Side-chain replacements in a minibinder against a monooxygenase reductase component

The starting design is an 85-residue minibinder that rests its fourth helix and the preceding loop against strands and loops of its target, the reductase component of 3-hydroxy-9,10-secoandrosta-1,3,5(10)-triene-9,17-dione monooxygenase from Chloroflexota.

Target sequence: MPVDQQVLRAAMRQWSTGVTVVTTLHNGVLGGMTVSSFTSVSLEPPTVLVCLNKDTFAHHLVSQSGIYAISMLAQGQEALSQRFAGFDPTVTDRFEGISFNTAETGCPLLPGAVVWLDCVVVNSIQTGTHTIFLGEVIFAQTNPDLAPLVYHNRKYHTLVEVG

Starting design: DPDERLLDFFNKEFTERYADKPGGDLSTFVEHLAAKLSPESRRVLEALAAYVEENYPNATARGKVVIAKILFRAYLRRRRAARRQ

This is the structural model for those sequences.
Amino acid sequence: MPVDQQVLRAAMRQWSTGVTVVTTLHNGVLGGMTVSSFTSVSLEPPTVLVCLNKDTFAHHLVSQSGIYAISMLAQGQEALSQRFAGFDPTVTDRFEGISFNTAETGCPLLPGAVVWLDCVVVNSIQTGTHTIFLGEVIFAQTNPDLAPLVYHNRKYHTLVEVG
Amino acid sequence: DPDERLLDFFNKEFTERYADKPGGDLSTFVEHLAAKLSPESRRVLEALAAYVEENYPNATARGKVVIAKILFRAYLRRRRAARRQ
């Protein structure tokens, strides 16, 4: 018997993650969405993945473009996280007022992130509600002096060094 | 290396030109560069394009161009280093 949905949701709230914004570009149209469903898969080949809900505009654009970038957010970028999560329905252009750079694919790299990755989709796996987009990393840059933004139990946190 | 400088020159134009426009595919990328490259570099670019088509069957047309560009730049850099030996 599959686990009850509410039990799984409660369990997953306890899984701590970084906060990422996945961005893409297709035919002059930008897309971006905050996700915690990012994972490093392997170093060789250099592979990551993101999981996007099939009902989102970001999913539609990544499916067509076959490219995406990852901006791993820093402490203090909670507002940027909320903007790209779509929590404010009055925002019609998530990129308005944001100056961003690009690397190889043309996908936006959001300012102030701890890490930027630029990726080409090399495979995807359809599930019931989501698609897993496997990306080969063709550009990476870190800003190691910045503290990462952490997400746990539906709240934003920062790190405290233990020991 | 004149072929590396040519690729670097077109890198900015290619990113801007094909980032926003339909029809940017691997054969178009090869066509834009082939006539301007040395015969050796042209043959390598064409071979890399064939390699990308075979080994990245699930990548989009734009993704294939990005991969081919990266591989070709790496080839040119290795060739330059070898010629300086």

From the binder's loop, Tyr56 lies against target Val122, and Thr60 meets target Ser65 and Gly66. Along helix 4, Arg62 reaches target Ile67 and Thr105, Val66 and the binder's own Ile67 cover target Val120, and Lys69, Ile70 and Arg73 gather around target Glu104.

All structures and binding changes here are computed predictions, with nothing measured. Each variant makes one replacement in the template, meaning the best binder design so far.

1. Q: What does G63Y, in helix 4, do to binding? A: It brings a large predicted loss. Gly63 only grazes target Val120, and with tyrosine the binder cannot be placed with confidence. The helix probably lies too close to the target here to admit a ring.

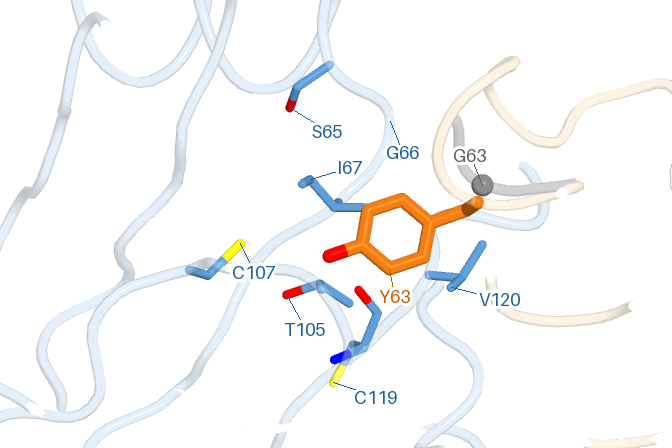
G63Y is overlaid on the template's pose near target Ser65, Gly66, Ile67 and Val120, with the old residue gray, the new one orange and the target's residues blue. Here and below, any dashes link polar atoms that lie close in one sampled model; the text follows the consensus of the predictions, so the two can differ.

2. Q: How does the loop replacement T60D fare? A: This variant is expected to be a much weaker binder. Thr60 hydrogen-bonds to the backbone of target Ser65 and nestles against that residue and Gly66, whereas the aspartate variant has no reliable pose. A charge may be hard to accommodate so near the target's backbone.

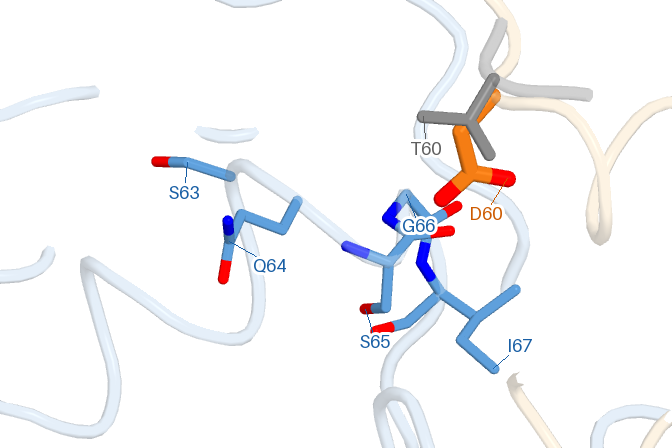
T60D is shown on the template's pose beside target Gln64, Ser65 and Gly66.

3. Q: What follows from A19D, in an earlier loop? A: Predicted binding is essentially unchanged, and the template keeps alanine. Both side chains merely brush target Asn27, which suggests that this position contributes little.

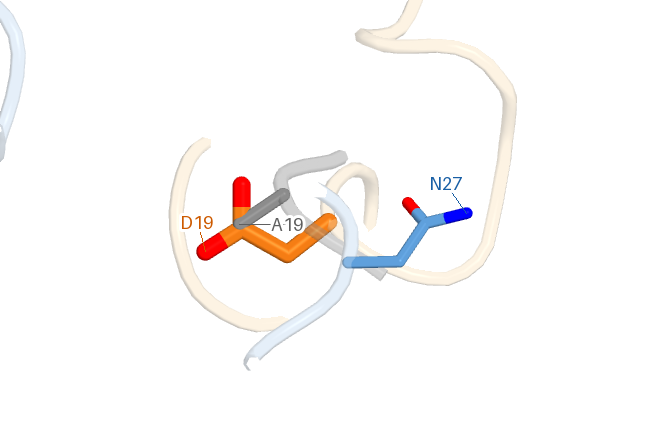
A19D appears beside target Asn27, with the template overlaid on the variant's pose.

4. Q: What is the effect of N58S, in the loop before helix 4? A: It is expected to reduce affinity. Asn58 makes only glancing contact with target Val121, Val122 and Asn123, yet with serine the binding arrangement becomes uncertain. Such light contacts do not readily explain the loss.

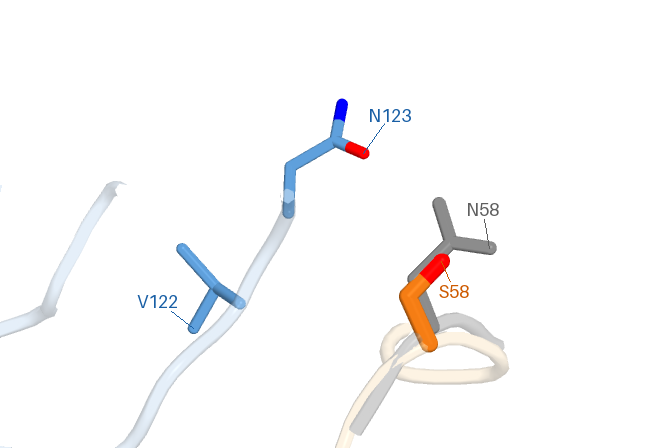
N58S is laid onto the template's pose next to target Val122 and Asn123.

5. Q: How does I67V, in the binder's helix 4, compare with the template? A: It is predicted to diminish binding sharply. Binder Ile67 presses against target Val120, while the valine variant finds no convincing pose. Valine is one carbon smaller and may leave this hydrophobic contact underfilled.

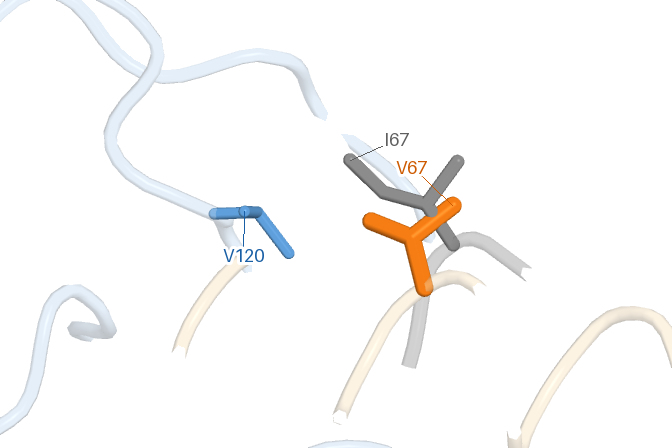
I67V is shown with target Val120.

6. Q: Back in the loop, what does N58V do? A: The result is a predicted loss. The light touch of Asn58 on target residues 121 to 123 again gives way to an uncertain placement. Since neither serine nor valine substitutes, asparagine's amide or its backbone preferences may matter.

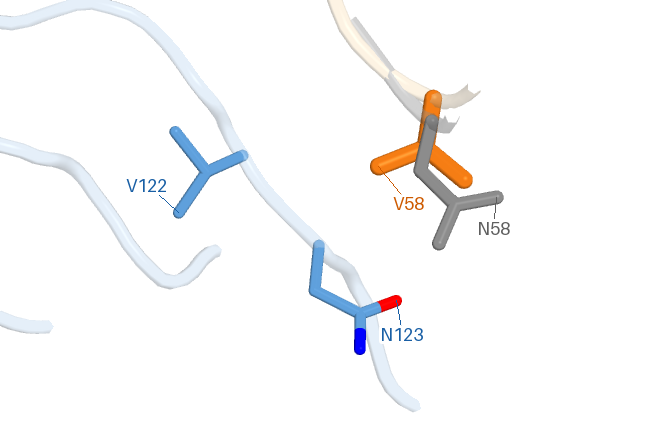
N58V is overlaid on the template's pose by target Val122 and Asn123.

7. Q: What happens with R73F, further along helix 4? A: Expected affinity stays about level, and arginine is retained. Arg73 forms a salt bridge with target Glu104, while phenylalanine makes no lasting contact. The bridge seems dispensable, perhaps because binder Lys69 also pairs with that glutamate.

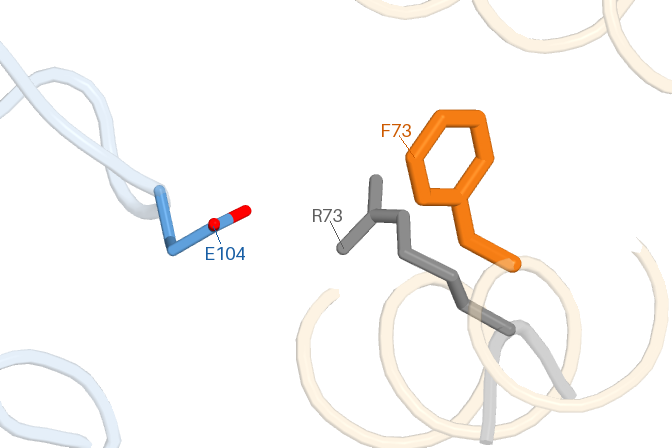
R73F is shown with target Glu104.

8. Q: What does I67L do in helix 4? A: It is predicted to boost binding, and this variant becomes the template. Leucine rests on target Val120 as isoleucine does, and binder Asn58 gains a hydrogen bond to target Asn123. Leucine has the same size but branches further from the backbone, which may let the helix and loop settle better.

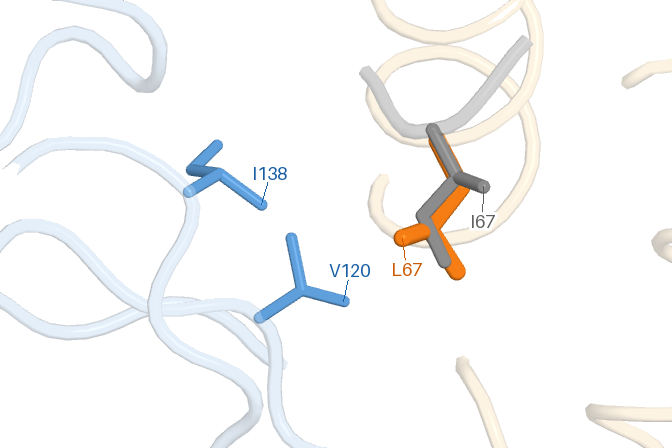
I67L is shown with target Val120 and Ile138.

9. Q: How does the loop respond to A59V? A: The variant is expected to be a weaker binder. Ala59 skims target Val121 and Val122, and valine makes fuller contact with the latter. However, binder Asp20 loses its packing with target Asn27, Tyr56 its packing with target Glu136, and Asn58 its hydrogen bond to target Asn123. The extra bulk may shift the binder away from these partners.

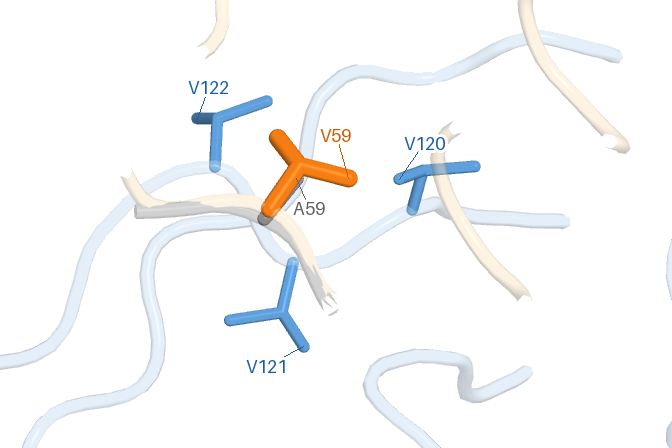
A59V appears alongside target Val120, Val121 and Val122.

10. Q: What comes of L67W, in helix 4? A: A large predicted loss follows. Leucine sits against target Val120, but tryptophan leaves the complex without a dependable pose. Its double ring is probably too big for the space.

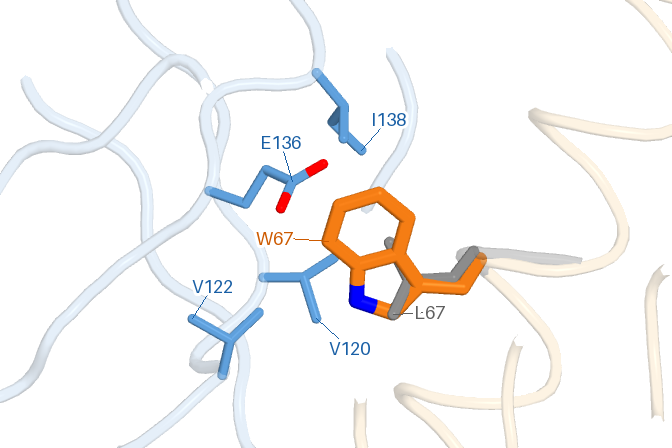
L67W is laid onto the template's pose among target Val120, Val122, Glu136 and Ile138.

11. Q: And L67R, at the same position? A: It is expected to reduce affinity greatly. With leucine gone from target Val120, no clear binding arrangement emerges. A long, charged side chain likely suits this hydrophobic spot poorly, and the four replacements together suggest narrow limits on size and chemistry.

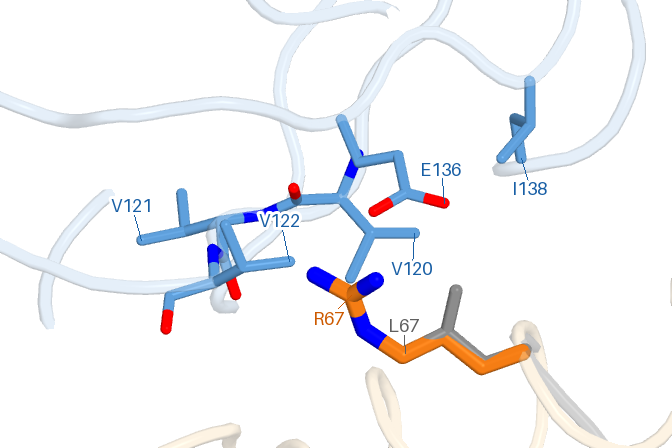
L67R is overlaid on the template's pose near target Val120, Val122, Glu136 and Ile138.

12. Q: What does R62P do, early in helix 4? A: It is predicted to diminish binding. Arg62 lies along target Ile67 and hydrogen-bonds to the backbone of target Thr105, whereas the proline variant's placement is doubtful. Proline lacks both the reach and the hydrogen-bond donors, which plausibly accounts for the loss.

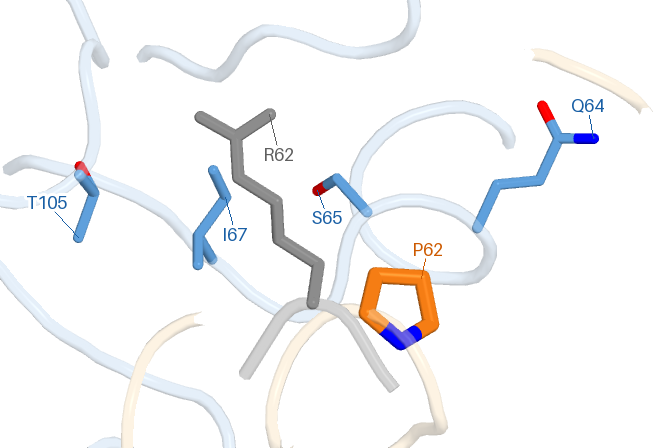
R62P is shown with target Gln64, Ser65, Ile67 and Thr105.

13. Q: How does L71R, also in helix 4, fare? A: It gives a predicted gain and joins I67L in the template. Leu71 has no persistent target contact, while arginine forms a salt bridge with target Glu136. Its length and positive charge appear to add a partner beside the hydrophobic patch.

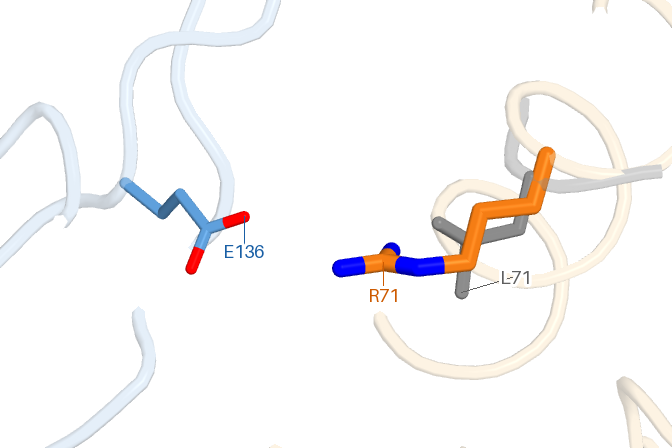
L71R is shown with target Glu136.

14. Q: What is the effect of the loop replacement Y56A? A: A far weaker binder is expected. In the template, Tyr56 lies against target Val122 and Glu136 and hydrogen-bonds to the glutamate. The alanine variant cannot be placed reliably, suggesting that the ring, its hydroxyl or both anchor this loop.

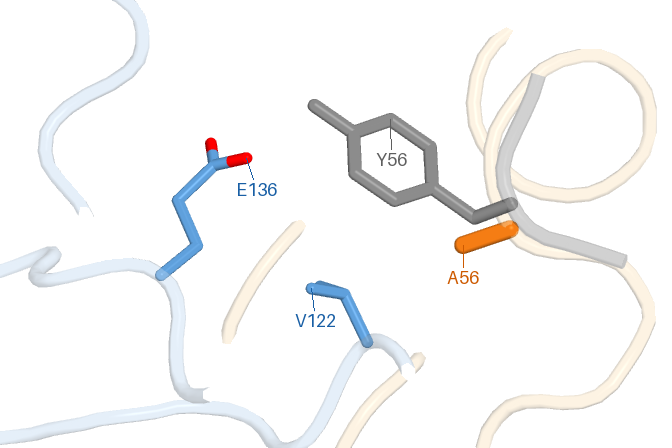
Y56A is laid onto the template's pose beside target Val122 and Glu136.

15. Q: What follows from I70R, in helix 4? A: The predicted loss is large. Ile70 rests against target Glu104, whereas arginine lies against target Ile138 and hydrogen-bonds to its backbone, forming no salt bridge with the glutamate. The new contacts apparently cannot make up for isoleucine's compact, nonpolar fit.

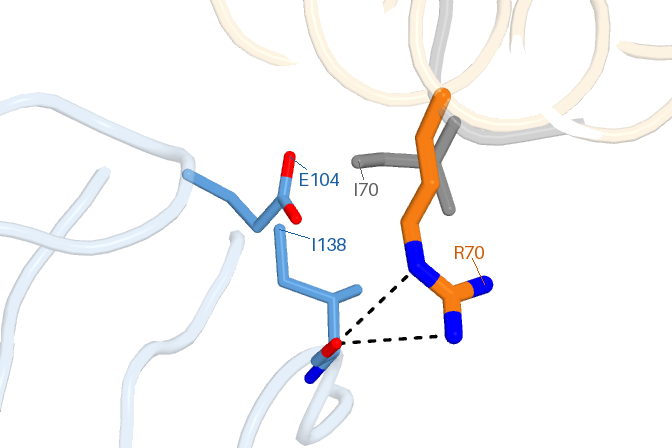
I70R appears with target Glu104 and Ile138.

16. Q: What does N11Y do, over in helix 1? A: It is expected to enhance affinity greatly and is carried forward. Asn11 has no stable target contact, but tyrosine hydrogen-bonds to the backbone of target Glu104. Elsewhere in the binder, Lys21 gains a hydrogen bond to target Asn27, Ile70 adds packing with target Ile138, and Lys69 regains the salt bridge to target Glu104 seen in the starting design. The longer side chain may help seat the whole binder.

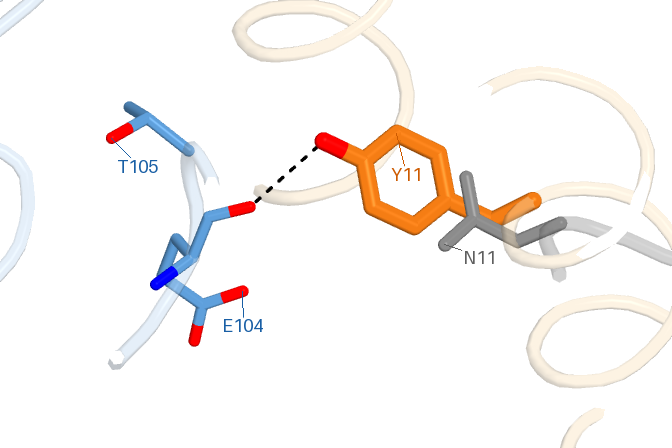
N11Y is shown with target Glu104 and Thr105.

The best design overall carries N11Y, I67L and L71R, and is expected to be a much stronger binder than the starting design. Its interface is predicted with confidence.

Final design: DPDERLLDFFYKEFTERYADKPGGDLSTFVEHLAAKLSPESRRVLEALAAYVEENYPNATARGKVVLAKIRFRAYLRRRRAARRQ

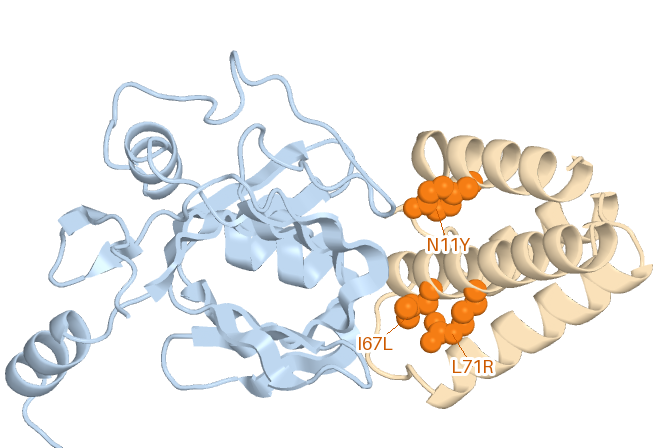
The final complex shows the target in pale blue and the binder in pale orange, with the side chains from N11Y, I67L and L71R as orange spheres.

Against this target, the predictions favor a closely fitted hydrophobic center on target Val120, Val122 and Ile138. The binder supplies it with a medium-sized aliphatic residue at 67, preferably leucine, along with Tyr56, Ile70 and the untested Val66. Small residues are preferred nearby, with alanine at 59 and glycine at 63.

Around that center, they favor binder side chains that reach polar partners. Thr60, Arg62 and Tyr11 hydrogen-bond to the target's backbone at Ser65, Thr105 and Glu104, respectively. Positively charged Lys69 and Arg71 pair with target Glu104 and Glu136, while binder Asp20 and Lys21 engage target Asn27. Asparagine is preferred at binder position 58, and positions 19 and 73 each tolerate the one replacement tried.

In the binder, the predictions argue against added bulk at 59 or 63, a smaller or much larger residue at 67, aspartate at 60, arginine at 67 or 70, proline at 62, and trimming away the ring at 56.